# Designing a minibinder against a DUF3006 protein

The target was a DUF3006 domain-containing protein from Bacillales.

Target sequence: MEKYTLDRFDEDYAVLLKYPTEDEQLLIPKENLREFHEGDIMLVKQEGEEFSFLPLKTETDAMKSKVNNLINKLKTK

Starting binder: MSEEEEIEKLLIMKYLLRYAKKWFKNREEVDLEEMEKFLKSVLEYFKEILKEIKDEEFKEIAKKNIEEIKKILEDFEKENQ

The two are predicted to dock like this:
């Protein structure tokens, strides 16, 4: 299993970027990730032609909180 | 910085870039000065991160992120001149 971040939804696909450098991508039909949102961190397992996804909620929440605090700081003087 | 800290900084850059791209894509007629200030602040923050990164591969990733935010800022400035 490898760790990915959901970068965006692009028409029919979700674009996942591979942790840690995010310079590799994986395209997954968006209906397979309906419960996920942009910025979610997950584990991805491929078994033949099928994929399974395990959300890493604690890690996702920690990163989003840290980034949101930084965004607010950068928007204010 | 440790390798783990450098990786975290790269991930933060990507989250900020994603936010900036969304905000620019959905820009409206108001708060253009706020958006420009924000984009410039993000660019300066990225430059500070690049100075702290030691790993050469990670430096190249940070440079690519800097190029992306510069492109967004260039597009913003062209539209509003």
């Amino acid at each position: 299993m490898e760790k990915y971040t959901l970068d965006r939804f692009d028409e029919d696909y979700a674009v996942l970027l591979k942790y840690p450098t995010e310079d590799e991508q994986l395209l997954i039909p968006k209906e397979n990730l309906r419960e996920f949102h942009e910025g979610d961190i997950m584990l991805v397992k491929q078994e033949g032609e099928e994929f399974s996804f395990l959300p890493l909620k604690t890690e996702t929440d920690a990163m989003k909180s840290k980034v949101n605090n930084l965004i607010n700081k950068l928007k204010t003087k | 910085m440790s390798e783990e800290e450098e990786i975290e900084k790269l991930l933060i850059m990507k989250y900020l870039l994603r936010y900036a791209k969304k905000w620019f894509k959905n820009r409206e007629e108001v708060d253009l000065e706020e958006m420009e200030k924000f984009l410039k602040s993000v660019l300066e923050y990225f430059k500070e991160i690049l100075k702290e990164i030691k790993d050469e591969e990670f430096k190249e990733i940070a440079k690519k992120n800097i190029e992306e935010i510069k492109k967004i800022l260039e597009d913003f400035e062209k539209e509003n001149q």

All structures and binding effects described here were computed, and would need experiments to confirm them.

## Helix 1 and the target's loop and strands

The first candidate changed binder Ile7 to Ser, where isoleucine had rested against target loop residues Tyr19 and Pro20. Introducing serine left predicted affinity about unchanged, and the starting design remained the parent sequence. Serine kept both contacts, suggesting that they needed little bulk.

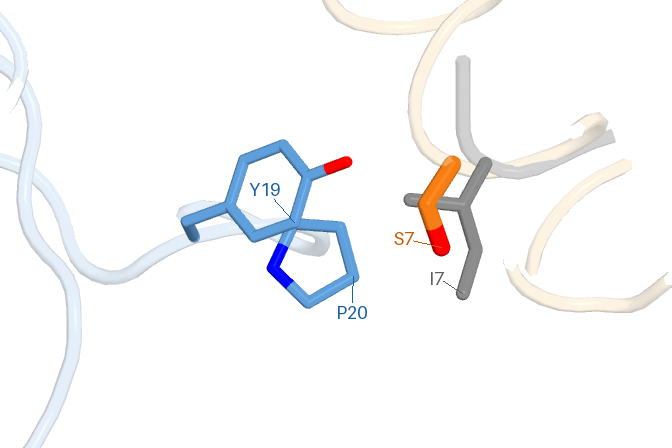
Ile7 to Ser, with the old side chain gray, the new one orange, and target Tyr19 and Pro20 blue. Here and below, any dashes link polar atoms that lie close in one sampled model; the discussion ignores those that don't recur across predictions.

Binder Arg18 to Val replaced a residue that formed a salt bridge with target Asp7 and hydrogen-bonded to its backbone. In the prediction, this appeared to compromise binding severely. Valine made no steady target contact, presumably because it lacked both the reach and the charge.

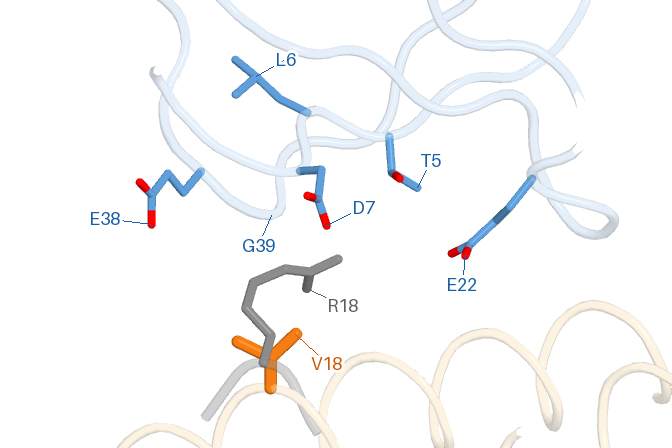
Arg18 to Val, with target Asp7, Glu22 and Glu38.

The next candidate combined binder Glu8 to Arg, Arg18 to Tyr and Tyr45 to Phe. Glu8 and Arg18 had paired with target Lys66 and Asp7, while Tyr45 lay against target Leu70. The combination was predicted to strongly disfavor complex formation. Phe45 preserved its contact, but both original salt bridges disappeared, a likely cost despite new ones from binder Lys14.

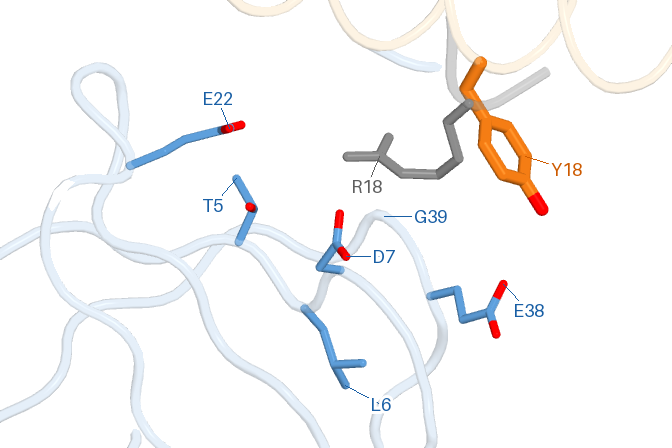
Arg18 to Tyr, with target Asp7, Glu22 and Glu38.

## The middle of helix 1

Binder Leu11 to Ile, Ile12 to Lys and Leu16 to Pro came together. Leu11 had touched target Tyr19, Glu22 and Met63, Ile12 had grazed the target helix, and Leu16 had nestled against its Leu70, Ile71 and Leu74. Introducing the three sharply decreased predicted affinity. No reliable bound arrangement emerged. Proline may have disrupted helix 1, and lysine may have suited the oily surface poorly, but neither was tested alone.

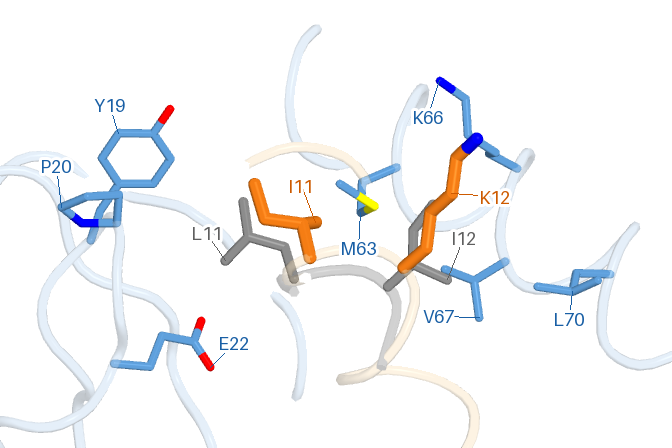
Leu11 to Ile and Ile12 to Lys, laid onto the parent's pose, with target Tyr19, Met63, Lys66 and Val67.

Another candidate carried binder Arg18 to Asn, Tyr19 to Phe and Tyr45 to Ala. On the target, Arg18 had engaged Asp7, the first tyrosine Ile71 and Lys75, and the second Leu70. Modelled binding appeared much weaker. Asn18 hydrogen-bonded to Asp7 without a salt bridge, Phe19 kept its packing but lost the hydrogen bond to Lys75, and Ala45 no longer reached Leu70. Any of these losses could have contributed.

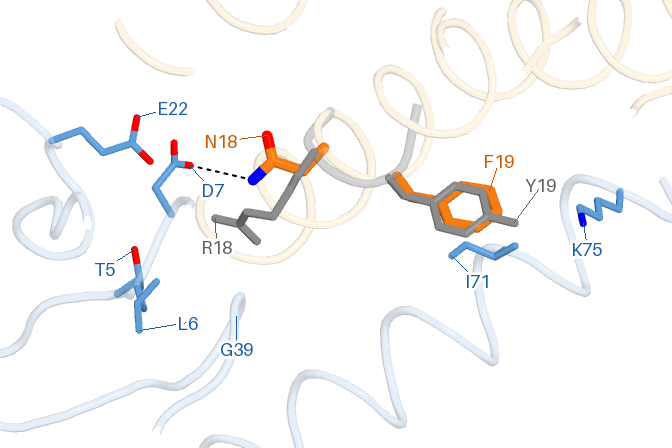
Arg18 to Asn and Tyr19 to Phe, with target Asp7, Ile71 and Lys75.

Binder Lys14, which lay against target Glu22, was then mutated to His. This likely disfavored complex formation, according to the prediction. Histidine hydrogen-bonded to target Asp7 and Glu22, but it is usually uncharged, and the new bonds may not have repaid the loss of positive charge beside two acids.

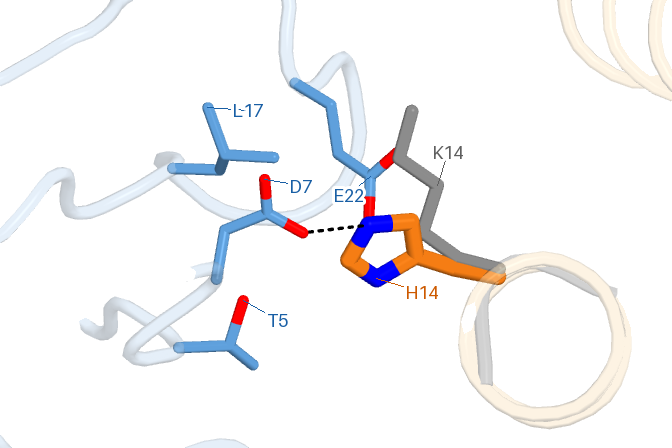
Lys14 to His, with target Asp7 and Glu22.

## The start of helix 1

Binder Ile7 to Ala revisited the contact with target Tyr19 and Pro20. Introducing alanine increased predicted affinity, and this candidate became the parent sequence. Ala7 kept both contacts, binder Glu8 and Ile12 settled against target Met63, and binder Lys14 gained a salt bridge to target Asp7. Since serine had brought no gain, small size was probably not enough; alanine's nonpolar character and preference for helices may have mattered too.

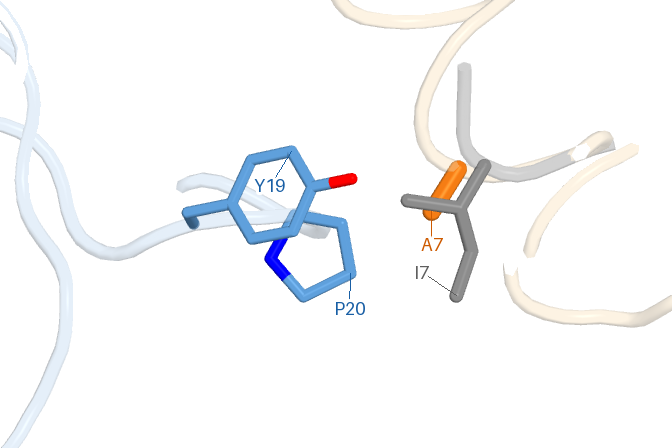
Ile7 to Ala, with target Tyr19 and Pro20.

The new parent received Glu8 to Met, Leu11 to Ile and Glu34 to Ser. Glu8 had contacted target Tyr19, Met63 and Lys66, Leu11 had touched the first two, and Glu34 had brushed target Lys75. Computed binding appeared badly compromised. Met8 kept only the Met63 contact, Ile11 added target Pro20 and Glu22, and Ser34 made no steady contact. Losing the Lys66 salt bridge was plausibly part of the cost.

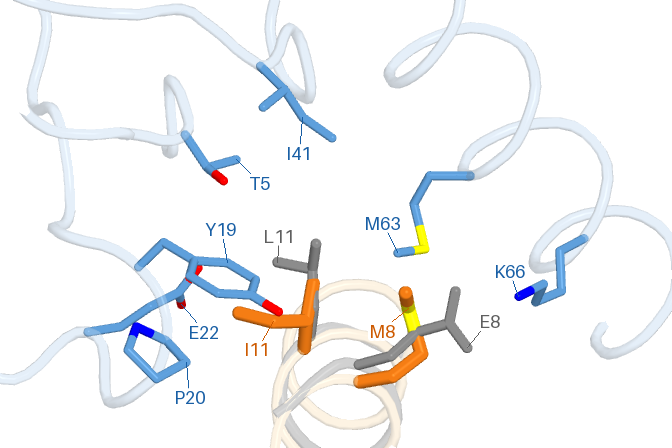
Leu11 to Ile and Glu8 to Met, with target Tyr19, Met63 and Lys66.

Binder Leu11 to Ile was next tested alone, at its site against target Tyr19 and Met63. It was predicted to disfavor complex formation, though less than the triple mutation. Isoleucine again touched more target residues, but binder Ala7, Glu8 and Lys14 each lost a contact. Branching near the backbone may have shifted how the helix sat.

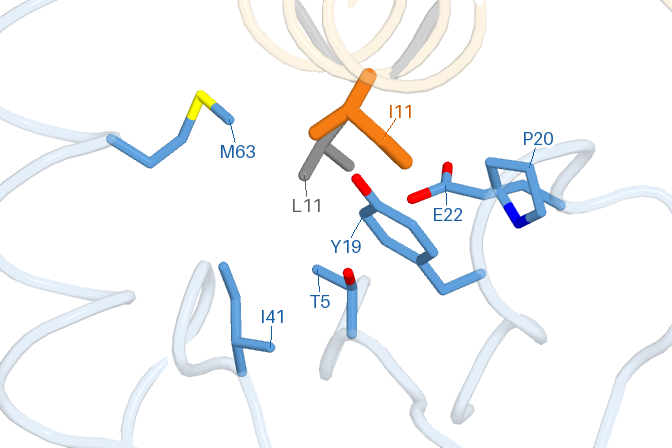
Leu11 to Ile, with target Tyr19, Pro20, Glu22 and Met63.

## Helices 2 and 3 and a binder loop

Binder Tyr45 to Ser removed a helix 2 ring that leaned on target Leu70. Introducing it left predicted affinity essentially unchanged, and the parent was kept. Serine only grazed Leu70, so the ring seemed dispensable.

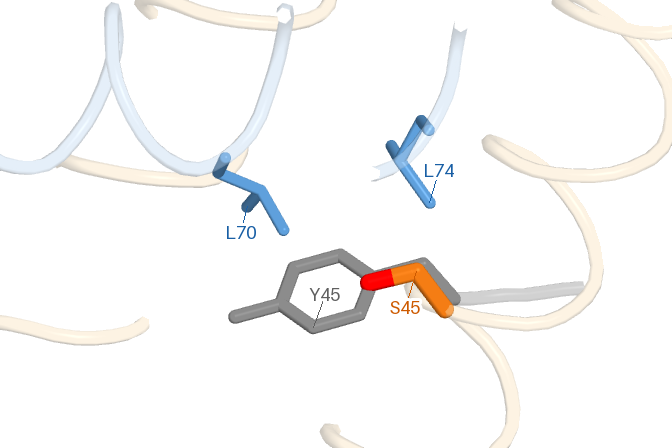
Tyr45 to Ser, with target Leu70 and Leu74.

Binder Glu28 to Pro altered a loop residue with no steady target contact. The mutation appeared neutral in the model and was not retained. Proline also stayed clear of the target, and the loop presumably accommodated its rigid backbone.

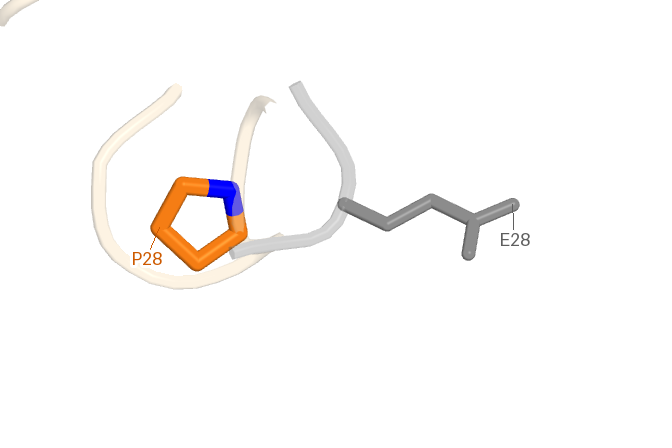
Glu28 to Pro, with no target residue near enough to draw.

One candidate joined binder Trp23 to Asp, Phe38 to Leu and Ile61 to Gln. On the target, Trp23 had touched Lys75, Phe38 had covered Ile71, Leu74 and Lys75, and Ile61 had met Thr21. Predicted complex formation was largely unaffected, so the parent stayed. Asp23 lost contact, Leu38 kept Leu74 and Lys75, and Gln61 still met Thr21, suggesting that neither aromatic side chain was essential.

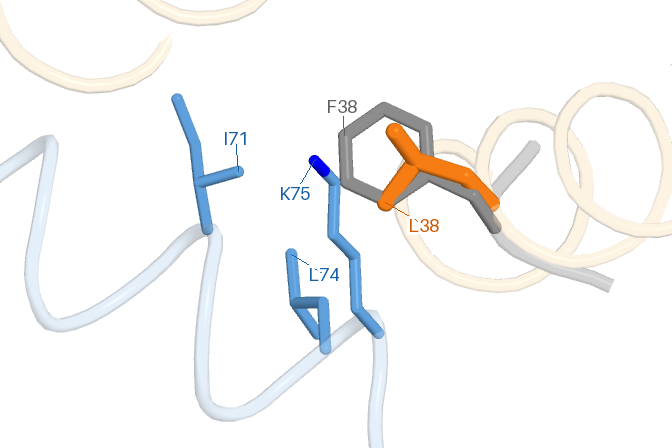
Phe38 to Leu, with target Ile71, Leu74 and Lys75.

Binder Ile61 to Thr changed only that helix 3 neighbor of target Thr21. Introducing threonine left computed affinity about the same, and it was not carried forward. The contact persisted, as it had with glutamine, so the position seemed tolerant of polar groups.

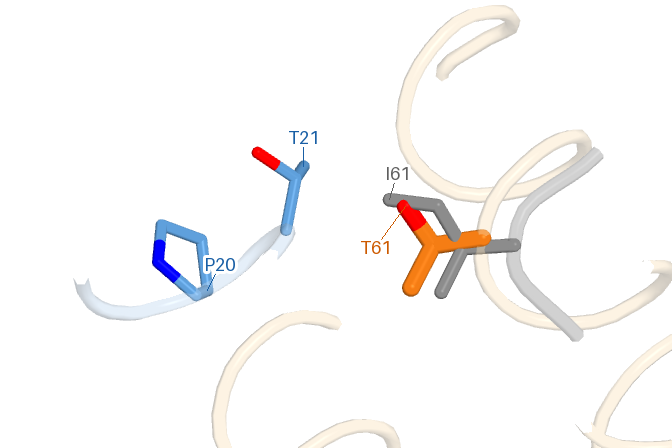
Ile61 to Thr, with target Pro20 and Thr21.

## Along the face of helices 1 and 2

Binder Ala7 to Ile, Lys14 to Met and Leu17 to Ile were combined. Ala7 had touched target Tyr19 and Pro20, Lys14 had formed salt bridges with target Asp7 and Glu22, and Leu17 had no steady target partner. Predicted binding appeared to suffer greatly. Met14 lay against Glu22 without either salt bridge, Ile7 lost Pro20, and Ile17 stayed out of contact. Lost charge and restored bulk at position 7 were both plausible causes.

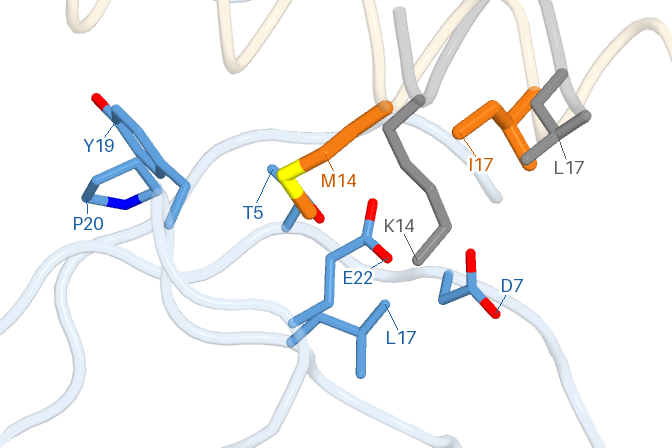
Lys14 to Met and Leu17 to Ile, with target Asp7 and Glu22.

The following candidate carried binder Leu11 to Ala, Glu34 to Ala and Ser41 to Asn. Leu11 had rested on target Tyr19 and Met63, Glu34 had skimmed target Lys75, and Ser41 had touched target Leu74. The set was predicted to favor complex formation, and all three mutations entered the parent sequence.

Ala11 kept the Tyr19 contact, Ala34 made none, and Asn41 added a hydrogen bond to the Leu74 backbone. Binder Arg18 gained a salt bridge to target Glu22, while Lys14 lost its bridge to target Asp7. A better-seated helix or the new hydrogen bond might have explained the gain, but no mutation was isolated.

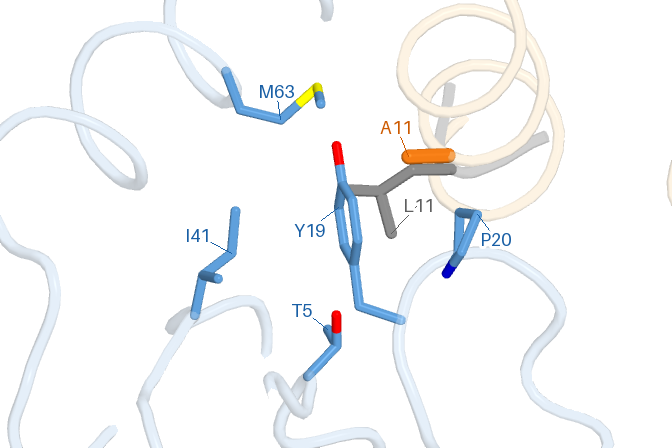
Leu11 to Ala, with target Tyr19, Pro20 and Met63.

This parent received Glu8 to Gln, Leu10 to Phe and Leu16 to Ile. On the target, Glu8 had paired with Lys66, Leu10 had touched Pro20 and Thr21, and Leu16 had spanned Leu70, Ile71 and Leu74. Introducing them greatly decreased predicted affinity. Phe10 kept its contacts, but Gln8 lost the salt bridge and Ile16 reached only Leu70, making these two the likelier causes.

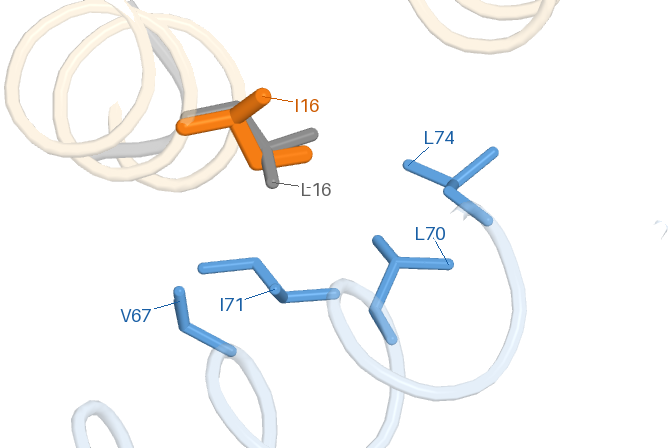
Leu16 to Ile, with target Val67, Leu70, Ile71 and Leu74.

Binder Leu16 to His, Arg18 to Ser and Phe38 to Tyr formed another candidate. Leu16 and Phe38 had lain against the target helix, and Arg18 had bridged target Asp7 and Glu22. In the model, the set appeared to compromise binding heavily. Tyr38 preserved its contacts, Ser18 had no steady partner, and His16 sat among target Val67, Leu70 and Ile71. The lost salt bridges and a polar ring on an oily surface could both have hurt.

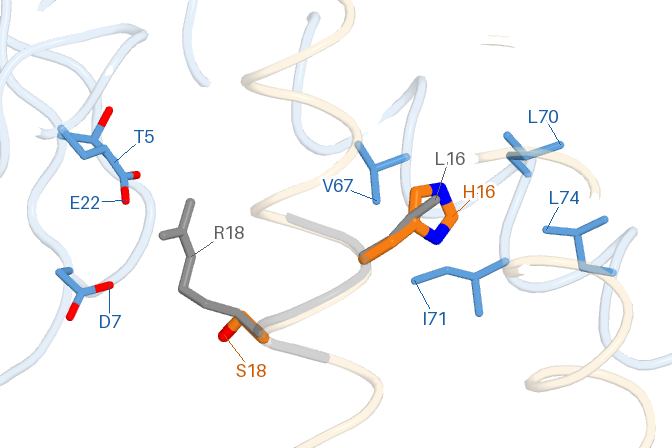
Leu16 to His and Arg18 to Ser, with target Asp7, Glu22, Leu70 and Ile71.

## The interface as a whole

The best design by prediction carried Ile7 to Ala, Leu11 to Ala, Glu34 to Ala and Ser41 to Asn, and its interface was modelled with confidence.

Final binder: MSEEEEAEKLAIMKYLLRYAKKWFKNREEVDLEAMEKFLKNVLEYFKEILKEIKDEEFKEIAKKNIEEIKKILEDFEKENQ

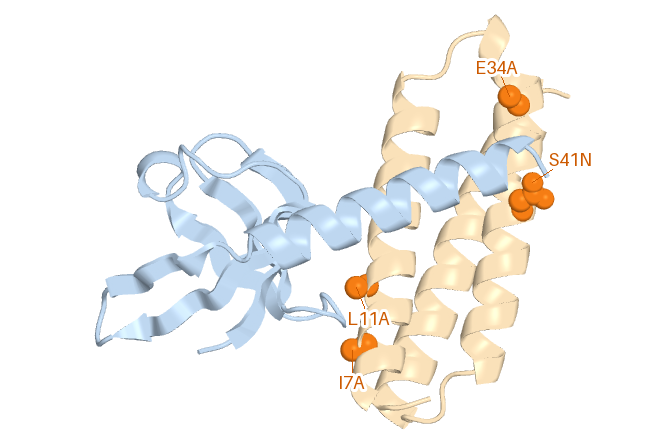
The final complex, with the target pale blue, the binder pale orange, and side chains that differ from the start as orange spheres.

The predictions favored an interface carried by binder helix 1, with complementary charges: Arg18 and Lys14 near target Asp7 and Glu22, and probably Glu8 opposite target Lys66. Leucine at position 16 seemed to suit the hydrophobic target helix, although it was never mutated alone. Binder Tyr15, which went untested, and Tyr19 combined packing with hydrogen bonds to the target's Gly39 backbone and Lys75, respectively.

They also favored alanine at binder position 7 and, as a group, Ala11, Ala34 and Asn41. Positions 23, 28, 38, 45 and 61 tolerated some change. The changes to avoid were removing positive charge at 14 or 18 and placing isoleucine at 11, along with, on the weaker evidence of combined mutations, losing the acid at 8 or putting proline, isoleucine or histidine at 16.